Designing a minibinder against an Enterococcus ArsR family regulator

The target is an ArsR family transcriptional regulator from Enterococcus, or possibly one domain of it.

Target sequence: MIYWRSIMNVDGNIVSYMQDIFELLSCKTRLKIVLALNDRERSVNQLKSYLKISQSGISHQLAILRKHHLVSFRKNGRTRIYTLSDEHIEDMIRLLTIHAKE

Starting binder sequence: SREEDEAEFKRRIEAIYERALENGFSEERARLIKGAMEFVYEMWRSGRLSAEAVRQLLDFFAGFVSR

Co-folded model of the target and the binder:
């Protein structure tokens, strides 16, 4: 697990990480998932209903996003509740959406 | 200087945005790319990125819009 503070202290690592994030967000499905999670925490079923994408499609994209530390989850029984990983990711997504609407 | 770096970054962000539009990106996608660059700029302003890191990321965006 790589914490944001560790990333920020090594310029080479932060540049590579940010490039990976922006490549990931160029996919419409992944962007929609990230925007939905920026609004509130959601389970896979809630994302499926909200975005009208198959459960396997949602699960696949969540696995990719989790591997790159954009999302995390907590368990509530057998259900995984997904969120954006931390406030820095939330701030990044907010700024992206603000400038995209201008 | 800091002022020179700021002027460079603002100029490059606008140039990359316009390049995306010229290369056929939709306005929506070009604005998303501009939002990403503005995020990088804000990280520099807050002391979280060096000017060199910003330049590397702007180089990445310039390449991305030229694909």
């Amino acid at each position: 697990m790589i914490y944001w503070r560790s990333i920020m202290n090594v310029d080479g690592n932060i540049v590579s990480y940010m490039q990976d994030i922006f490549e990931l967000l160029s996919c419409k499905t992944r962007l929609k998932i990230v925007l939905a999670l920026n609004d509130r925490e959601r389970s896979v079923n809630q994302l499926k209903s909200y975005l009208k994408i198959s459960q396997s499609g949602i699960s696949h994209q969540l696995a990719i996003l989790r591997k790159h530390h954009l999302v995390s989850f907590r368990k509530n029984g057998r259900t995984r509740i997904y969120t954006l990983s931390d406030e820095h990711i939330e701030d990044m997504i907010r700024l992206l959406t603000i400038h995209a609407k201008e | 200087s800091r002022e020179e770096d700021e002027a460079e970054f603002k100029r490059r962000i606008e140039a990359i945005y316009e390049r995306a539009l010229e290369n056929g990106f939709s306005e929506e996608r070009a604005r998303l790319i501009k939002g990403a660059m503005e995020f990088v700029y804000e990280m520099w302003r807050s002391g979280r990125l060096s000017a060199e890191a910003v330049r590397q990321l702007l180089d990445f965006f310039a390449g991305f819009v030229s694909r």

All structures and binding effects described here are computed, not measured.

The first design puts methionine in place of the binder's Arg29 and histidine in place of its Ala36, both in helix 2. Against the starting binder, this variant wins on predicted affinity by a wide margin. Arg29 hydrogen-bonds to the backbone of target Ser26, whereas methionine packs against that residue and target Phe22. Ala36 reaches only Phe22, while histidine also meets the target's Leu25 and Leu96. Elsewhere, binder Ile33, Lys34 and Ala53 gain contacts, and Met43 and Phe64 each lose one. Fuller coverage of the nonpolar surface around Phe22 probably explains the gain, though neither mutation can be credited alone. Both carry forward into the running best.

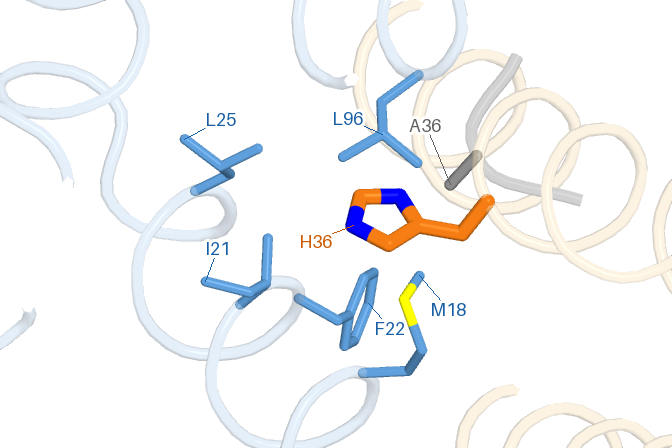
Histidine in place of Ala36 near target Phe22, Leu25 and Leu96, with the old side chain gray, the new one orange and target residues blue. Dashes in these pictures mark polar contacts in a single prediction; only those that persist from model to model count as bonds in the text.

The next design has alanine in place of Glu38 in helix 2 and tyrosine in place of Phe61 in helix 3. After these mutations, the predicted affinity is much lower. Glu38 hydrogen-bonds to target His99, which alanine's methyl group cannot do. Phe61 rests on target Phe22, where an added hydroxyl might be buried without a partner. The variant has no reliable modelled position on the target, so its new contacts are unknown.

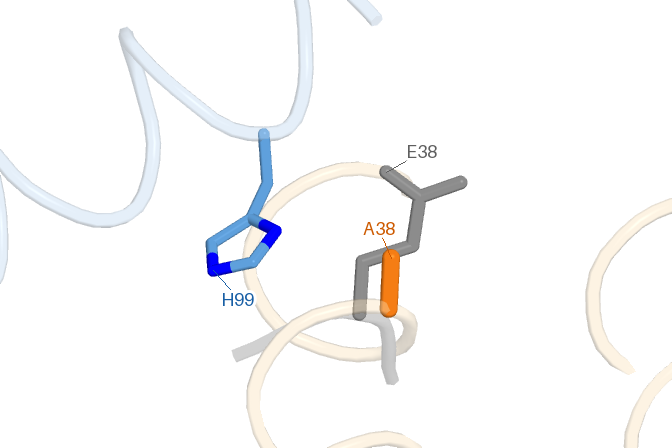
Alanine in place of Glu38, beside target His99.

With arginine in place of Lys34 in helix 2 and proline in place of Ser50 in the following loop, the binder looks far weaker than the running best in the prediction, and its placement is uncertain. Lys34 lies against target His99, and arginine keeps its charge. Proline, however, cannot supply the hydrogen bond from Ser50 to target Asp11, and it constrains the backbone, making it the likelier culprit.

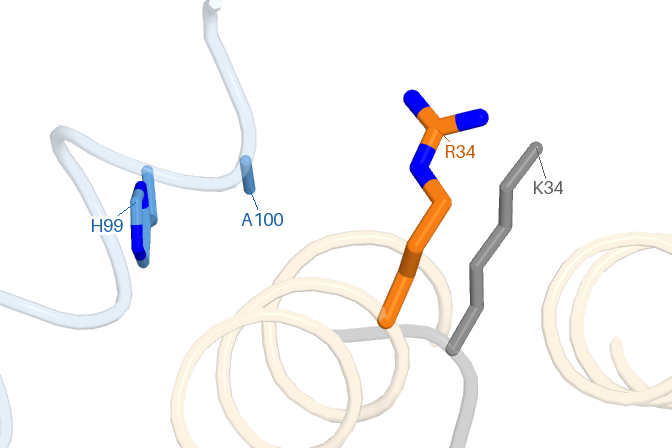
Arginine in place of Lys34, near target His99 and Ala100.

Another design carries serine in place of Met43 in helix 2 and valine in place of Phe64 in helix 3. Against the running best, it loses heavily on predicted affinity and settles into no clear binding mode. Met43 contacts target Ile14, and Phe64 contacts target Phe22. Both replacements are much shorter and probably leave nonpolar surface uncovered.

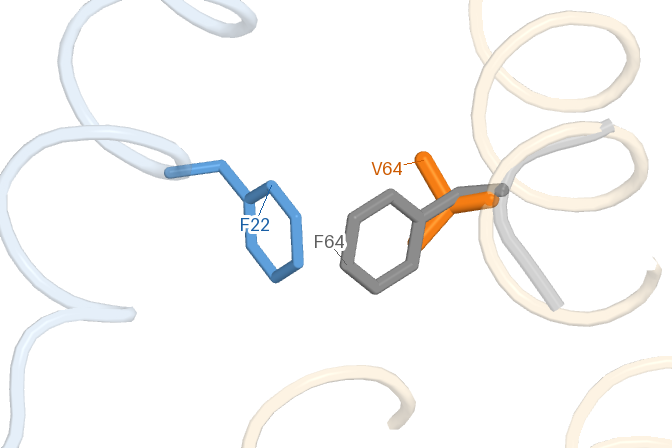
Valine in place of Phe64, overlaid on the earlier design's pose near target Phe22.

Histidines go in place of the loop residues Leu49 and Ser50, with valine in place of Phe60 in helix 3. After these mutations, the expected affinity is far lower and the docking is unresolved. Leu49 covers target Ile14, Ser50 bonds to target Asp11, and Phe60 spans the target's Gln19 and Phe22. Two polar rings may fit the loop poorly, and valine lacks phenylalanine's reach.

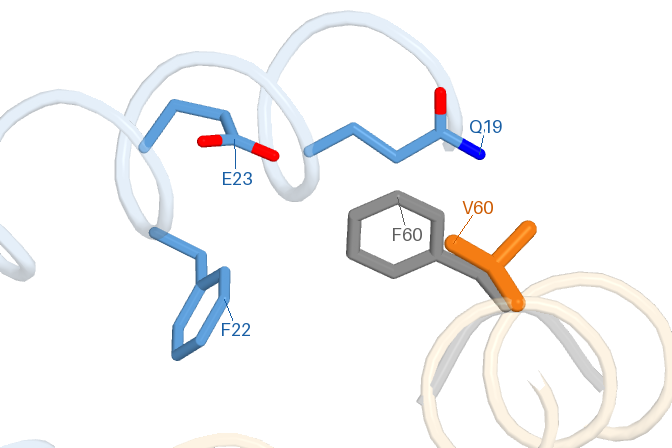
Valine in place of Phe60, overlaid on the earlier pose near target Gln19, Phe22 and Glu23.

A variant with tyrosine in place of Phe39 in helix 2 and arginine in place of Phe60 looks like a much worse binder computationally, with no dependable pose. Phe39 nestles among the target's Trp4, Met18, Met92, Leu95 and Leu96. Such a hydrophobic pocket probably offers little to a hydroxyl, while arginine replaces the ring beside target Phe22 with a charged chain.

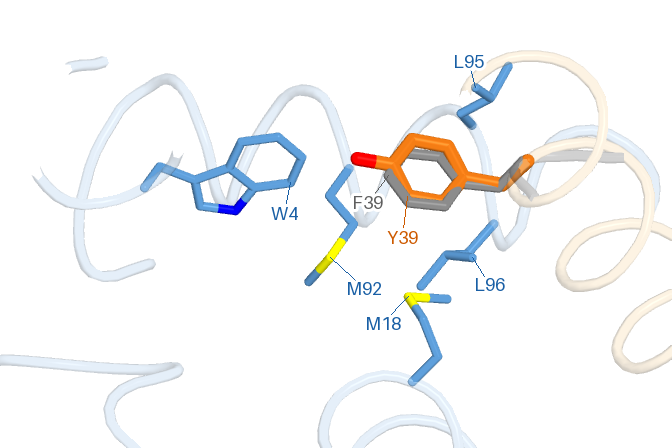
Tyrosine in place of Phe39, overlaid on the earlier pose among target Trp4, Met18, Met92, Leu95 and Leu96.

Next come glutamine in place of Met29 and, in helix 3, arginine in place of Ala53 and glutamate in place of Phe61. Against the running best, this design loses badly on predicted affinity and cannot be positioned with confidence. Met29 and Phe61 both touch target Phe22, so two of its nonpolar neighbors turn polar. Arginine could in principle pair with target Asp11, but may not fit where the small Ala53 meets it.

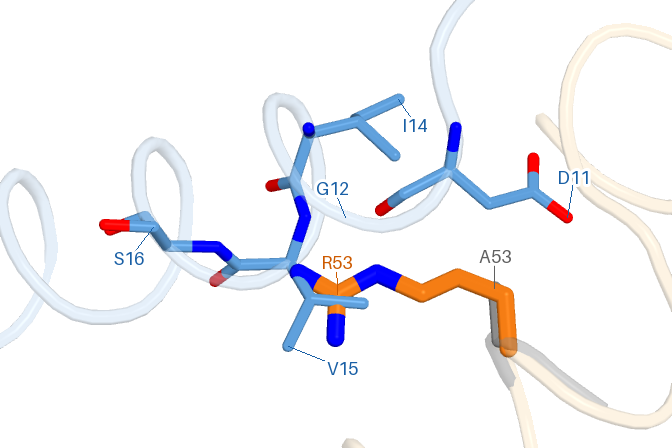
Arginine in place of Ala53, overlaid on the earlier pose near target Asp11, Ile14 and Val15.

After isoleucine goes in place of His36 and histidine in place of Leu49, the modelled affinity is much lower, and no clear complex emerges. His36 lies against the target's Phe22, Leu25 and Leu96. Isoleucine is more hydrophobic, but its branched shape may fit less well than a flat ring. The loss could equally come from giving target Ile14 a polar neighbor at binder position 49.

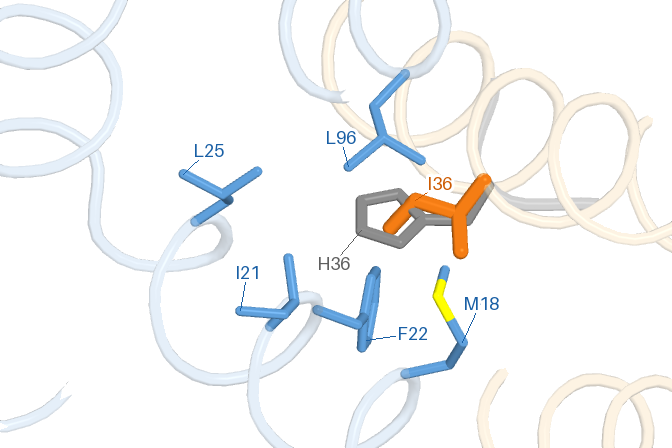
Isoleucine in place of His36, overlaid on the earlier pose near target Phe22, Leu25 and Leu96.

The design with glutamine in place of Met43 and lysine in place of the loop's Arg48 looks far weaker than the running best, in a prediction that leaves its orientation unsettled. Arg48 only grazes the target's Trp4 and Met8, and lysine preserves its charge. Suspicion therefore falls on glutamine, which resembles methionine in length but brings an amide to target Ile14.

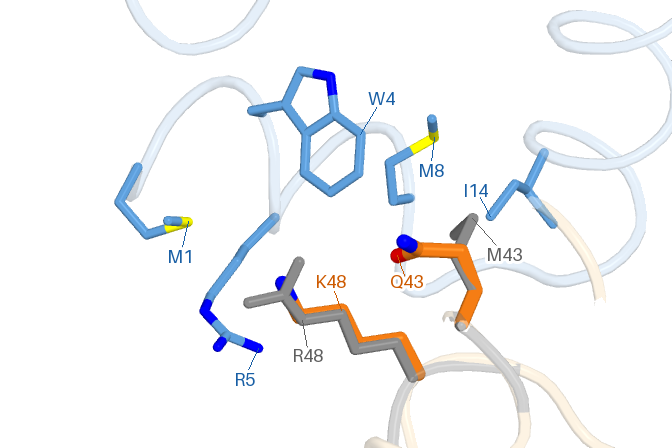
Lysine in place of Arg48 and glutamine in place of Met43, overlaid on the earlier pose near target Trp4, Met8 and Ile14.

Leucine in place of Val40 in helix 2 accompanies arginine in place of Ser50. Against the running best, the pair loses by a large predicted margin and yields no trustworthy pose. Val40 just brushes target Met18, so its contacts say little about leucine. Arginine complements the charge of target Asp11, but is probably too long to reproduce serine's close hydrogen bond.

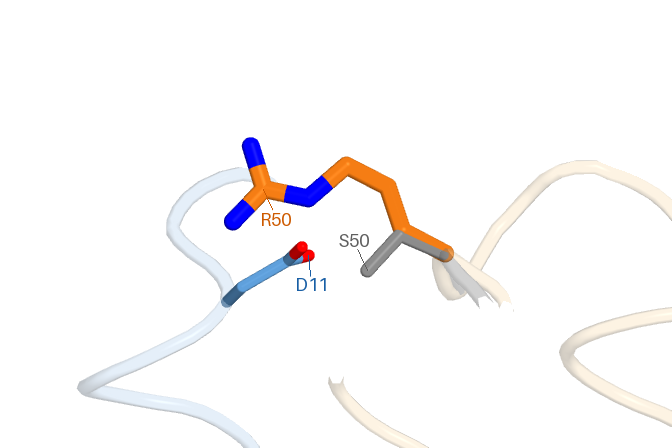
Arginine in place of Ser50, overlaid on the earlier pose beside target Asp11.

After asparagine is put in place of Ser50 and histidine in place of Gln56 in helix 3, the predicted affinity is far lower and the binding geometry is uncertain. Asparagine can donate a hydrogen bond, but perhaps not from where serine reaches target Asp11. Gln56 lies on target Val15, and a rigid ring may fit there less readily.

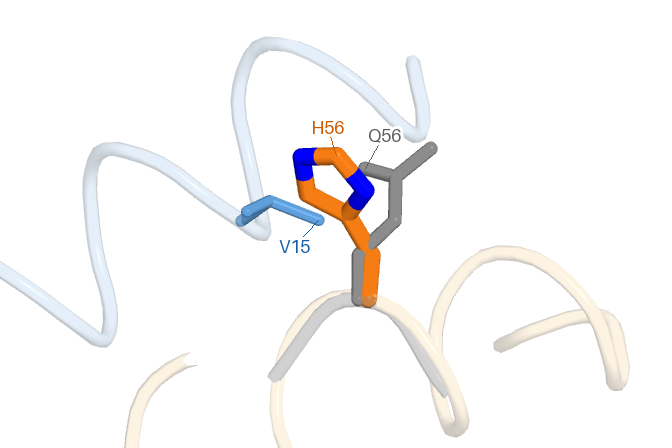
Histidine in place of Gln56, overlaid on the earlier pose beside target Val15.

A design combining tyrosine in place of Phe39, leucine in place of Met43 and glutamate in place of Arg48 is predicted to be a much worse binder, without a settled pose. Tyrosine again brings a hydroxyl to the pocket around target Met92 and Leu95. Leucine remains nonpolar but may meet target Ile14 less well than flexible methionine, and glutamate reverses a charge at the interface's edge. Their effects cannot be separated.

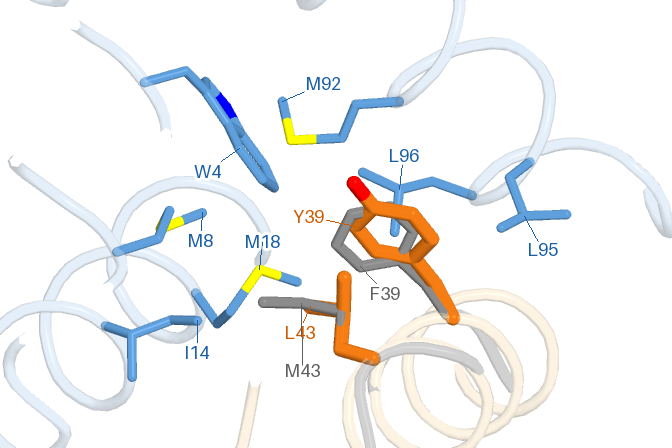
Tyrosine in place of Phe39 and leucine in place of Met43, overlaid on the earlier pose near target Ile14, Met18, Met92 and Leu95.

The next design places arginine at the binder's Glu18 in helix 1, tyrosine in place of Lys34 and isoleucine in place of Val40. Against the running best, it wins on predicted affinity. Neither residue at position 18 makes lasting contact with the target. Tyrosine, like lysine, lies against target His99, and isoleucine, like valine, only skims target Met18. An aromatic ring may suit His99 better, but these unchanged contacts do not explain the gain. All three mutations enter the running best.

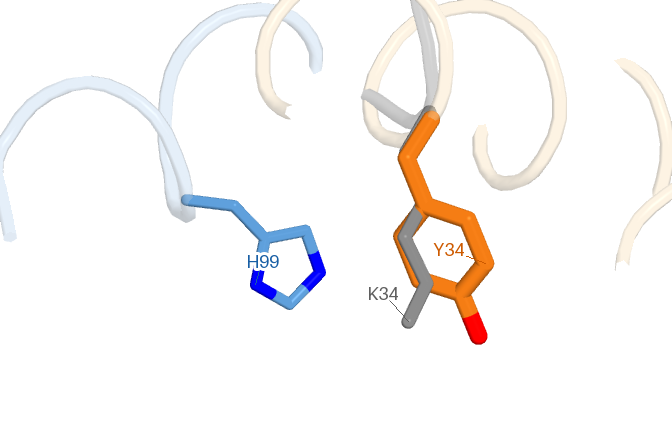
Tyrosine in place of Lys34, beside target His99.

After phenylalanine goes in place of Leu57 in helix 3 and methionine in place of Phe64, the computed affinity is much lower, with no convincing placement. Leu57 fits against the target's Val15 and Met18, where a ring may be too bulky. Methionine gives up the aromatic contact with target Phe22. Both are hydrophobic, suggesting that shape matters too.

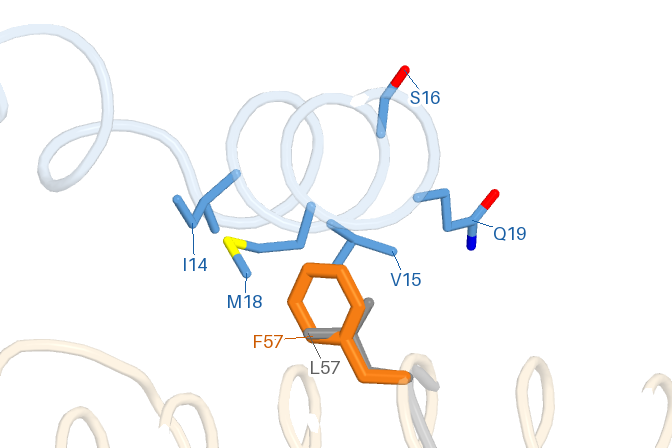
Phenylalanine in place of Leu57, overlaid on the earlier pose near target Val15, Met18 and Gln19.

With leucine in place of Met29, valine in place of Leu32 in helix 2 and isoleucine in place of Leu57, the binder looks far weaker in a prediction that fixes no clear pose. Met29 touches target Phe22 and Ser26, Leu32 touches target Phe22 and Leu25, and Leu57 touches target Val15 and Met18. Shorter or differently branched chains may loosen this packing, and branching next to the backbone is less favorable in helices.

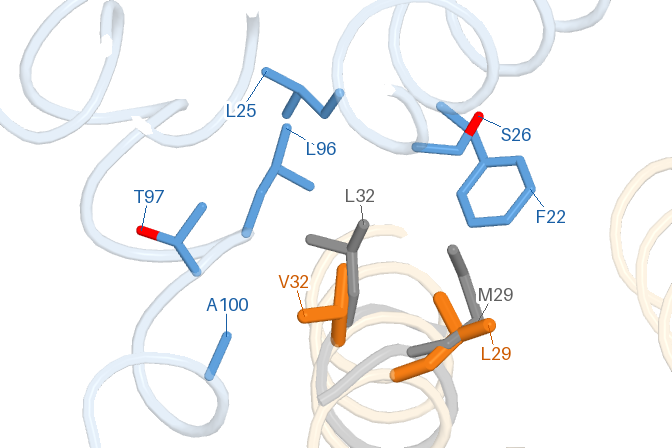
Valine in place of Leu32 and leucine in place of Met29, overlaid on the earlier pose near target Phe22, Leu25 and Ser26.

Tryptophan in place of Glu28 in helix 2 comes with asparagine in place of Tyr34. Against the running best, this variant loses heavily on predicted affinity, and its position is ill defined. Glu28 makes only glancing contact with the target's Lys28, Leu31 and Ala100, but tryptophan adds bulk and removes a possible attraction to that lysine. Asparagine may be too short to cover target His99.

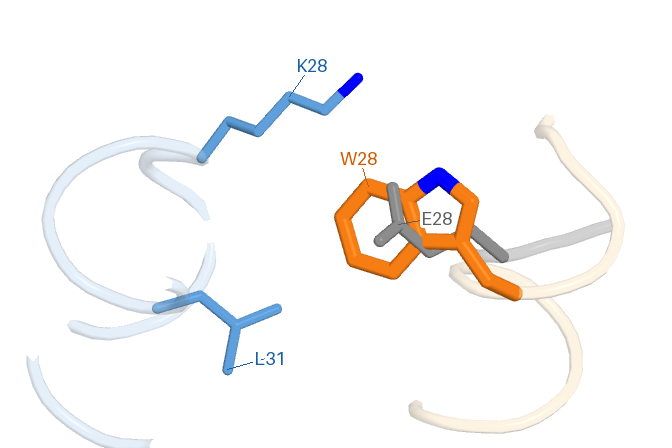
Tryptophan in place of Glu28, overlaid on the earlier pose near target Lys28 and Leu31.

The best design overall therefore carries Arg18, Met29, Tyr34, His36 and Ile40. It is predicted to bind far better than the starting binder, through a confidently modelled interface.

Final binder sequence: SREEDEAEFKRRIEAIYRRALENGFSEEMARLIYGHMEFIYEMWRSGRLSAEAVRQLLDFFAGFVSR

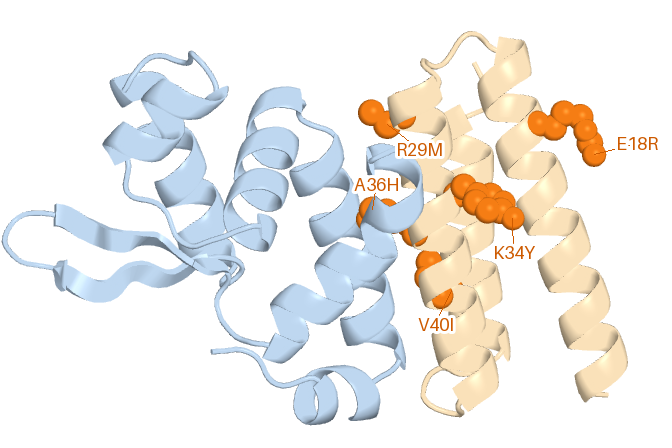
The final complex, with the target pale blue, the binder pale orange and the side chains that differ from the start as orange spheres.

The predictions favor a binder that surrounds target Phe22 with closely fitted side chains: nonpolar Met29, Leu32 and Ile33, the ring of His36, and phenylalanines at 60, 61 and 64. They favor Phe39 in the hydrophobic pocket formed by the target's Trp4, Met18, Met92, Leu95 and Leu96. Binder Met43 and Leu49 cover target Ile14, and binder Leu57 covers target Val15 and Met18.

At the polar edges, the predictions favor a small hydrogen-bond donor, Ser50, at target Asp11, with Ala53 alongside. Target His99 takes hydrogen bonds from binder Glu38 and, through its backbone, from binder Arg31, while Tyr34 lies against it.

The modelled results argue against adding hydroxyls or charges to the phenylalanine positions, shortening the nonpolar contacts, or replacing Ser50 with anything larger. Even conservative hydrophobic swaps appear risky. Because every design changes several residues at once, these preferences remain inferences about individual positions.